# Designing a minibinder against a bacterial DUF968 protein

The target is a DUF968 domain-containing protein from bacteria.

Target sequence: MRKADKSHMNRIAEIGCILCDHLGYGRTPAHLHHIREGQGMSQRASNFLVVPLCPEHHQGNSGVHGLGEKGFYTRYKLSELDLLAMTIEKLYDNIR

Starting binder sequence: QNEEEARKELLESITALLKFAQKRPSRDYKELLRYATKMIRKFFGEDKIARIMKKVEKETKNEEEFAIKLLKEIIKELEKMIKELQ

Every structure and binding effect described here is a computed prediction, not a measurement.

## Round 1

The E3D, E5D, L10G, K38Y variant shows poorer predicted binding. In the starting design, L10 of helix 1 rests against target I88, Y92 and I95, and K38 of helix 2 forms a salt bridge with target E89. E3 and E5 make little contact. The variant cannot be placed reliably, but losing a hydrophobic side chain and a charge pair plausibly hurts. The start remains the current lead.

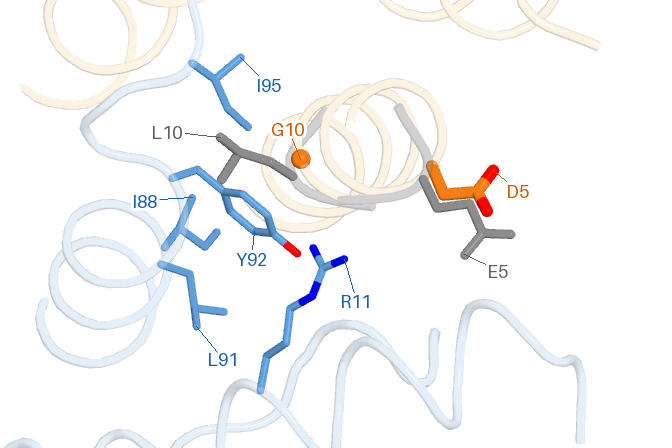
L10G and E5D near target R11, I88, Y92 and I95, with old side chains gray, new ones orange and target residues blue. The close-ups each come from a single predicted structure, whose polar contacts are dashed; the description keeps to bonds found in a majority of the models.

## Round 2

Consider A6R, S13V, F20V and R24K, which together are predicted to worsen binding greatly. Originally, A6 touches target I95, S13 hydrogen-bonds to target H8, and F20 covers target I35, E37, L49 and L81, which loop residue R24 only grazes. The new pose is uncertain. Valine can neither make serine's hydrogen bond nor match phenylalanine's reach, and either loss could matter.

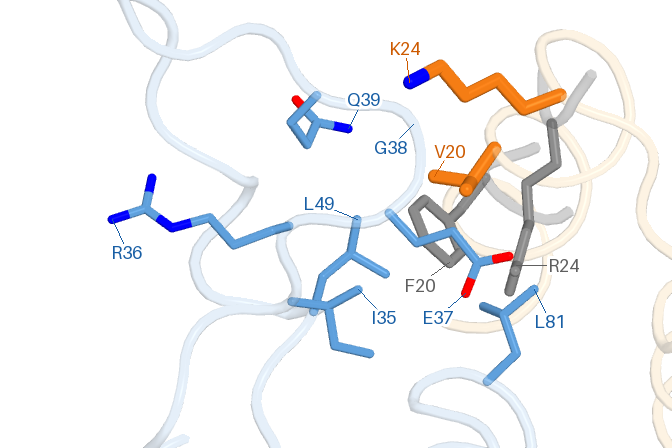
F20V and R24K near target I35, E37, L49 and L81.

## Round 3

Under N2R and A16G, the modelled interface becomes much weaker. In the current lead, N2 only brushes target R11, while A16 sits against target L49. Again no dependable pose emerges. Glycine removes the contacting methyl group and tends to destabilize helices, and arginine might be repelled by target R11.

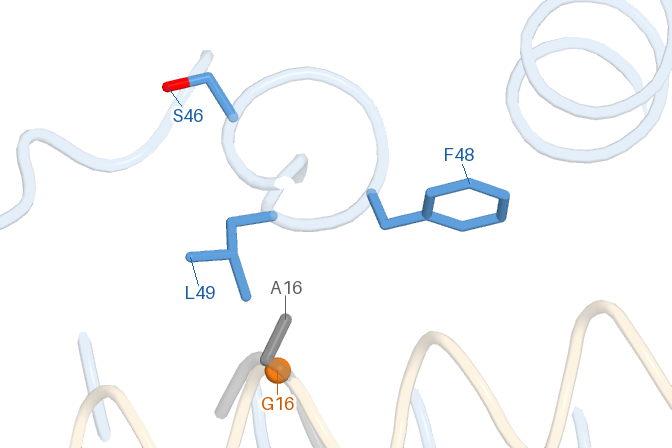
A16G beside target S46, F48 and L49.

## Round 4

The A6I, E9I, E31Q, Y35V variant shows better predicted binding and becomes the current lead. The binder shifts on the target. In helix 1, I6 extends alanine's contact with target I95 to Y92. I9 gives up glutamate's contacts, including a salt bridge to target R11, for nonpolar contact with target L91, and binder E5 now pairs with R11 instead.

In helix 2, E31 sat near the like-charged target D82. Neutral Q31 hydrogen-bonds to target S79, and binder R34 gains a salt bridge with D82. V35 meets target L81, where tyrosine lay against A85 and E89. Charge relief and hydrophobic packing probably outweigh the lost contacts of binder L10 and S13, though no single edit can take the credit.

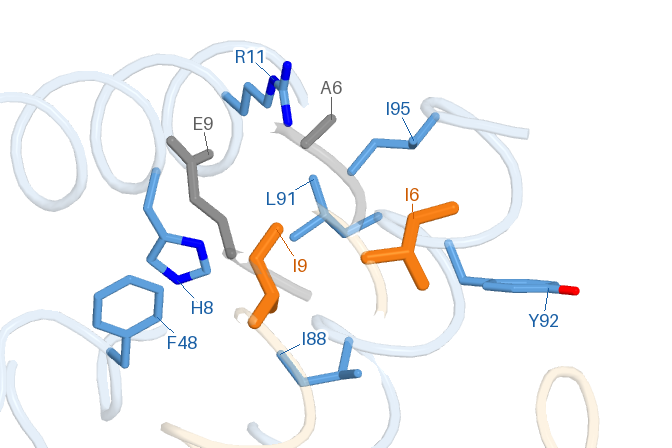
E9I and A6I near target H8, R11, L91, Y92 and I95.

## Round 5

Consider S13Q with K42T, a pair expected to worsen binding. In helix 1, serine hardly reaches the target, whereas Q13 hydrogen-bonds to the backbone of target F48 and to Y92. In helix 2, however, K42 lay against target Y92 and formed salt bridges with E89 and D93, while T42 touches only target R96. The lost charge pairs may cost more than glutamine gains, and the current lead stays.

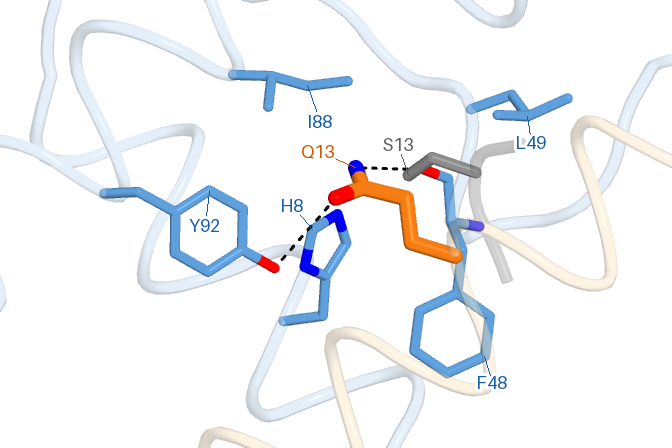
S13Q among target H8, F48, L49, I88 and Y92.

## Round 6

Under S13Q and K38R, the predicted interface becomes stronger, and this variant takes over as the current lead. Q13 again reaches the target F48 backbone, now also nestling against L49 and L84. R38 keeps lysine's salt bridge to target E89 and its contacts with A85 and M86, and packs more closely against E89. Since S13Q appears in both this round and the previous one, the difference lies in keeping K42, adding R38, or both.

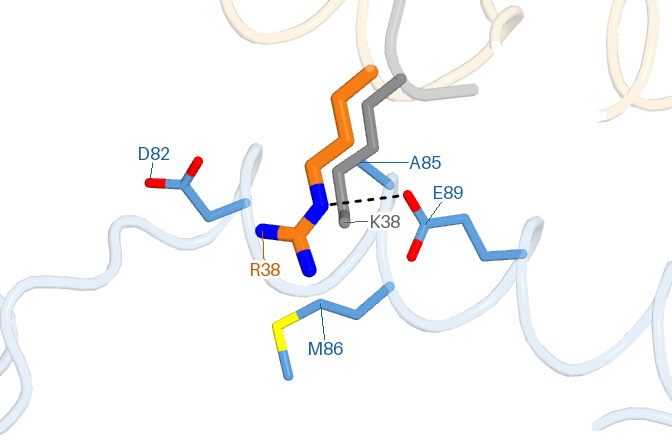
K38R beside target D82, A85, M86 and E89.

## Round 7

The R34K, K42T variant shows much poorer predicted binding. Both edits lie in helix 2. K34 keeps a positive charge but loses arginine's salt bridge to target D82, perhaps because lysine is shorter and has fewer hydrogen-bond donors. T42 still touches target Y92 but cannot pair with D93. These acidic target residues appear to need basic partners with the right reach.

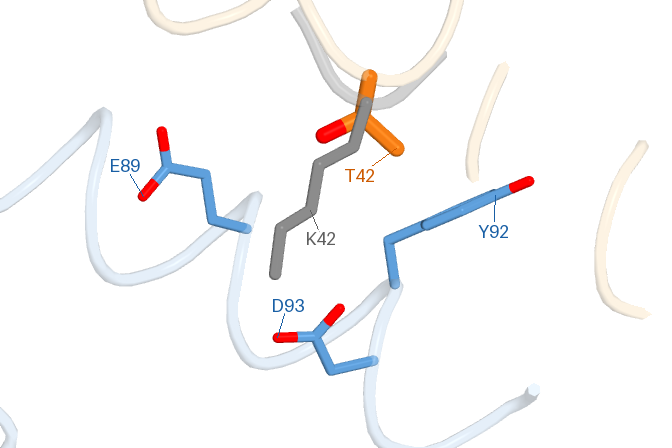
K42T beside target E89, Y92 and D93.

## Round 8

Consider M39L and K42I, which in the model tend to worsen binding. M39 of helix 2 spans target L84, A85 and I88, and the branched leucine misses L84. I42 contacts target I88, E89 and Y92 but forfeits the D93 salt bridge. The pose shifts, also separating binder E5 from target R11. The added hydrophobic contact apparently fails to repay these losses.

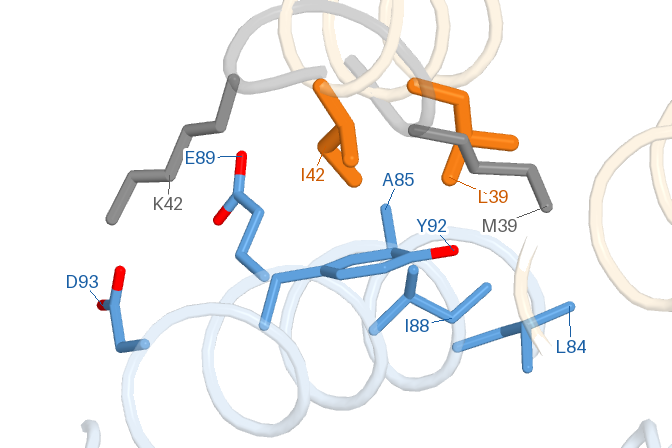
K42I and M39L near target L84, A85, I88, Y92 and D93.

## Round 9

Under M39N and F43P, the computed interface becomes far weaker. N39 hydrogen-bonds to the target A85 backbone but loses L84, placing a polar group on a nonpolar patch. F43, late in helix 2, touched target I88 and Y92, and proline retains only Y92. Proline may also distort the helix. Elsewhere, binder Q13 loses its hydrogen bond to target F48.

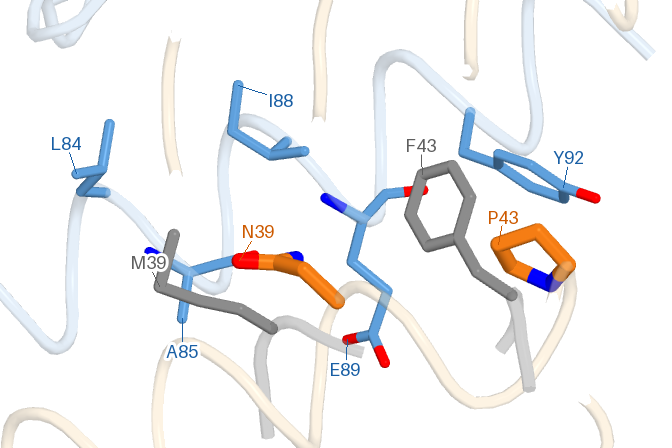
M39N and F43P near target L84, A85, I88 and Y92.

## Round 10

The I6L, I9V, L32M, F43Y variant shows much poorer predicted binding. L6 trades target L91 for Y92 while keeping I95. V9 retains target H8 and F48, Y43 retains target I88 and Y92, and M32 in helix 2 firms up a faint contact with target L81. Binder R38 and K42 lose some packing, but these modest changes do not explain so large a drop.

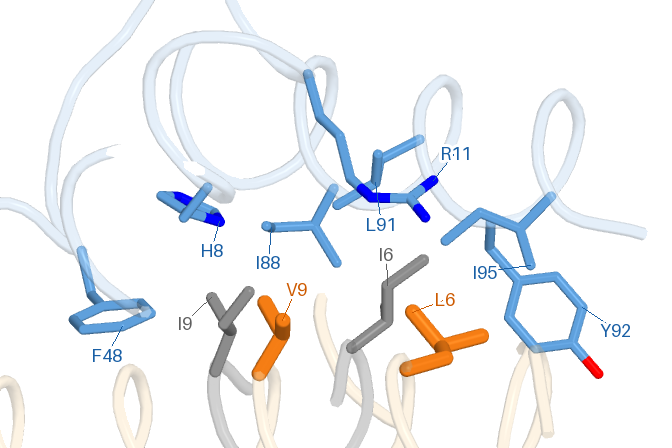
I6L and I9V near target H8, F48, L91, Y92 and I95.

## Round 11

Consider I9V with F43I, which is predicted to worsen binding sharply. The smaller V9 holds target F48 but loses H8, and I43 makes no lasting contact where phenylalanine reached target I88 and Y92. The binder shifts, and its Q13 leaves target L49 and L84. Side chains this short may be unable to hold the earlier fit.

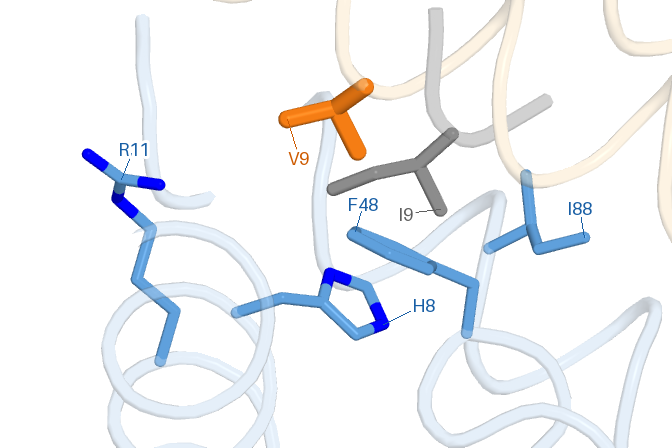
I9V near target H8, R11, F48 and I88.

## Round 12

Under N2H, E3V, A16G and V35I, the interface is expected to become much weaker. Binder positions 2 and 3 lose contacts that were already marginal. I35 adds target A85 to valine's contact with L81, but binder Q31 loses its hydrogen bond to target S79. G16 scarcely reaches target L49. A16G also accompanied the large drop in round 3, making it a suspect, although it is never tested alone.

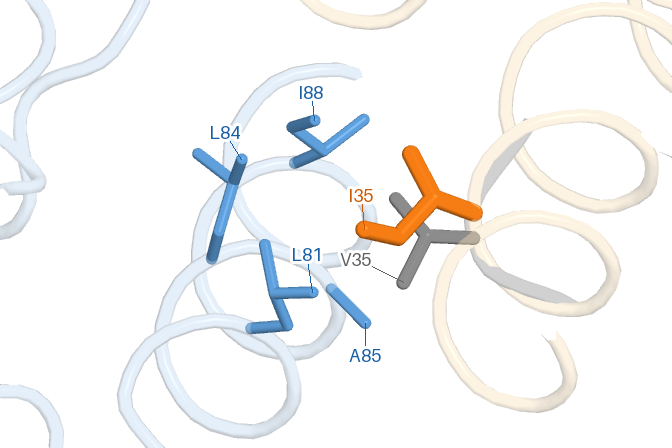
V35I near target L81, L84, A85 and I88, with the old binder laid onto the new pose.

## Round 13

The I6L, E12F, F20I, K42V variant shows far poorer predicted binding. The pose shifts, and I20 meets target E37, L49 and L81, where phenylalanine touched G38. The other edited positions lose their grip. L6 leaves target L91 and I95, F12 lacks glutamate's contact with target F48, and V42 gives up target Y92 and the D93 salt bridge. Hydrophobic side chains probably help only where their shapes fit.

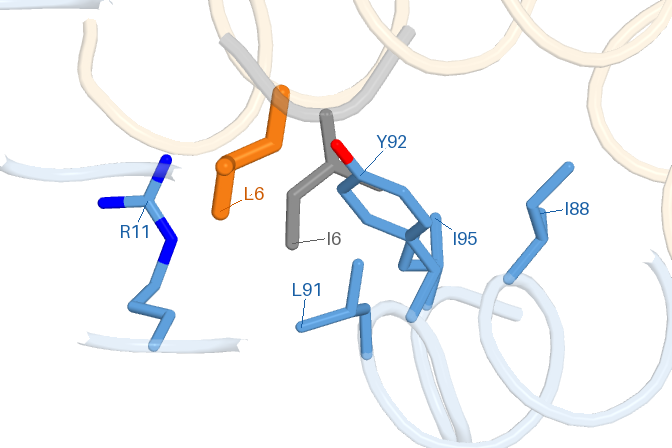
I6L near target I88, L91, Y92 and I95.

## Round 14

Consider E5L and F43L, which are computed to worsen binding. L5 still touches target R11 but cannot form glutamate's salt bridge. L43 keeps target Y92 and loses I88, although binder L10 gains contact with I88. The missing charge pair and the missing aromatic ring are both plausible causes.

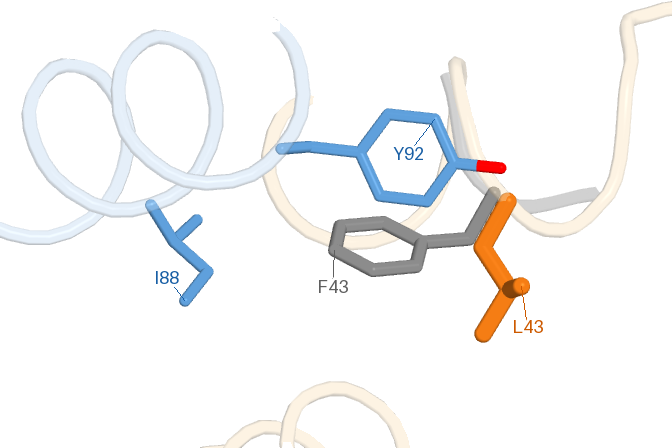
F43L beside target I88 and Y92.

## Round 15

Under L10Q, A16P, L32V and F43M, the predicted interface becomes much weaker. In the current lead, L10 and L32 only skim target I88 and L81 respectively, A16 meets target L49, and F43 meets target I88 and Y92. The variant's placement is too uncertain to assign new contacts. Proline in the middle of helix 1 is a likely problem, since it breaks the helical hydrogen-bond pattern.

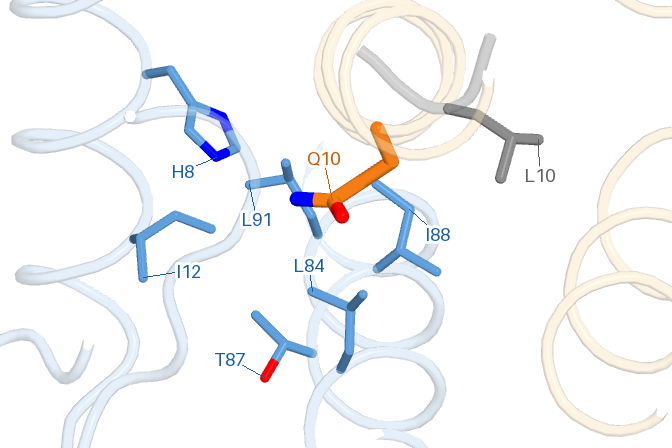
L10Q near target H8, L84, I88 and L91, with the variant laid onto the earlier design's pose.

## Round 16

The R7A, Q22K variant shows better predicted binding and becomes the current lead. Neither helix 1 position steadily touches the target, before or after. Elsewhere, binder N2, I6 and L10 gain contacts with target I95, Y92 and I88 respectively, while binder F43 loses I88. The effect may be indirect, through helix stability or positioning, but the contacts do not establish a cause.

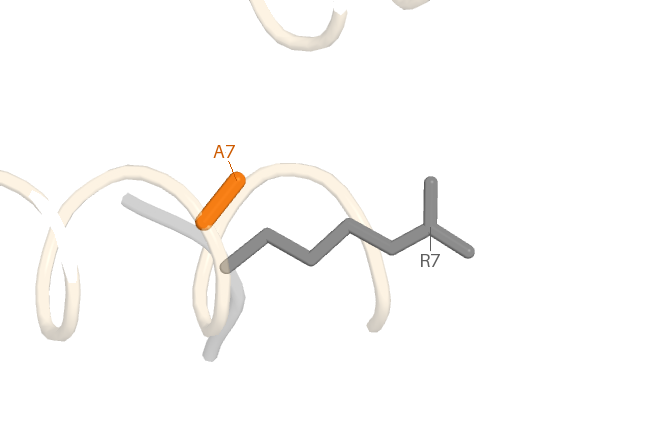
R7A, with no target residue close enough to be drawn.

## Round 17

Consider R34K and K42T, now made on the new lead, where they are predicted to worsen binding greatly. As in round 7, K34 loses the salt bridge to target D82, and T42 keeps target Y92 but loses the bridge to D93. A new hydrogen bond from binder Q31 to D82 does not appear to compensate. The repeat supports the importance of these charge pairs without separating their contributions.

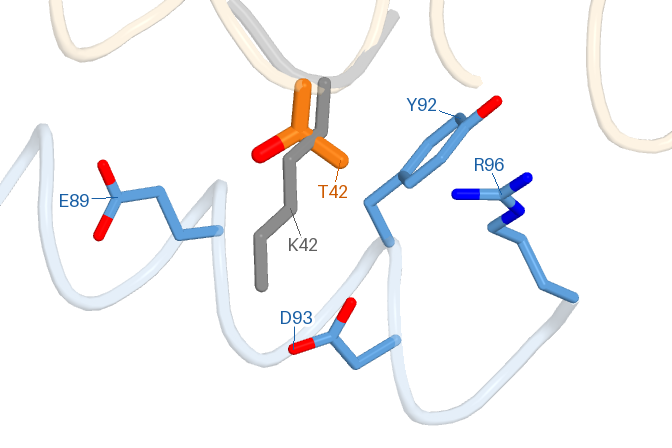
K42T near target E89, Y92, D93 and R96.

## What the target wants

The best design comes from round 16 and carries A6I, R7A, E9I, S13Q, Q22K, E31Q, Y35V and K38R. Its interface is modelled with confidence, and its predicted binding is far better than that of the start.

Final binder sequence: QNEEEIAKILLEQITALLKFAKKRPSRDYKQLLRVATRMIRKFFGEDKIARIMKKVEKETKNEEEFAIKLLKEIIKELEKMIKELQ

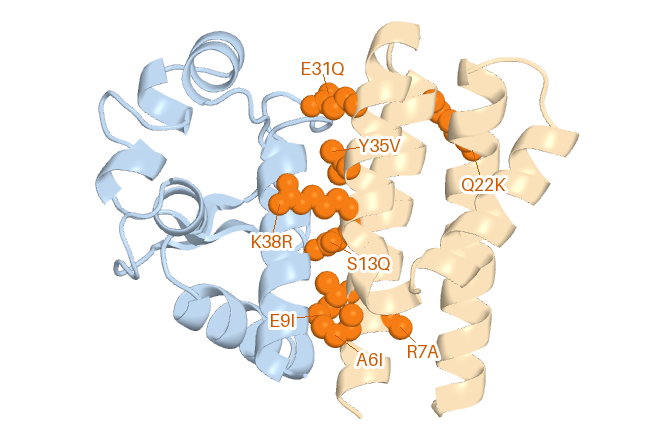
The whole final complex, with the target pale blue, the binder pale orange and side chains that differ from the start as orange spheres.

Along binder helix 1, the predictions favor well-fitted nonpolar side chains: I6 against target L91, Y92 and I95, I9 against H8 and F48, L10 against I88, A16 against L49, and L17 and F20 against L81. Polar binder residues complement these, with E5 pairing with target R11, E12 hydrogen-bonding to S46, and Q13 reaching the F48 backbone.

Along helix 2, they favor long basic side chains facing the target's acids: R34 for D82, R38 for E89 and K42 for D93. Neutral Q31 suits target S79, while binder V35, M39 and F43 cover the target surface from L81 to Y92.

The predictions argue against an acid near target D82, glycine or proline at helical contacts, uncharged residues at binder positions 5 and 42, lysine at 34, and replacements for F20, M39 or F43. Even the conservative I6L and I9V appear only in poorer designs. Because every round combines edits, these preferences are inferences from groups of changes.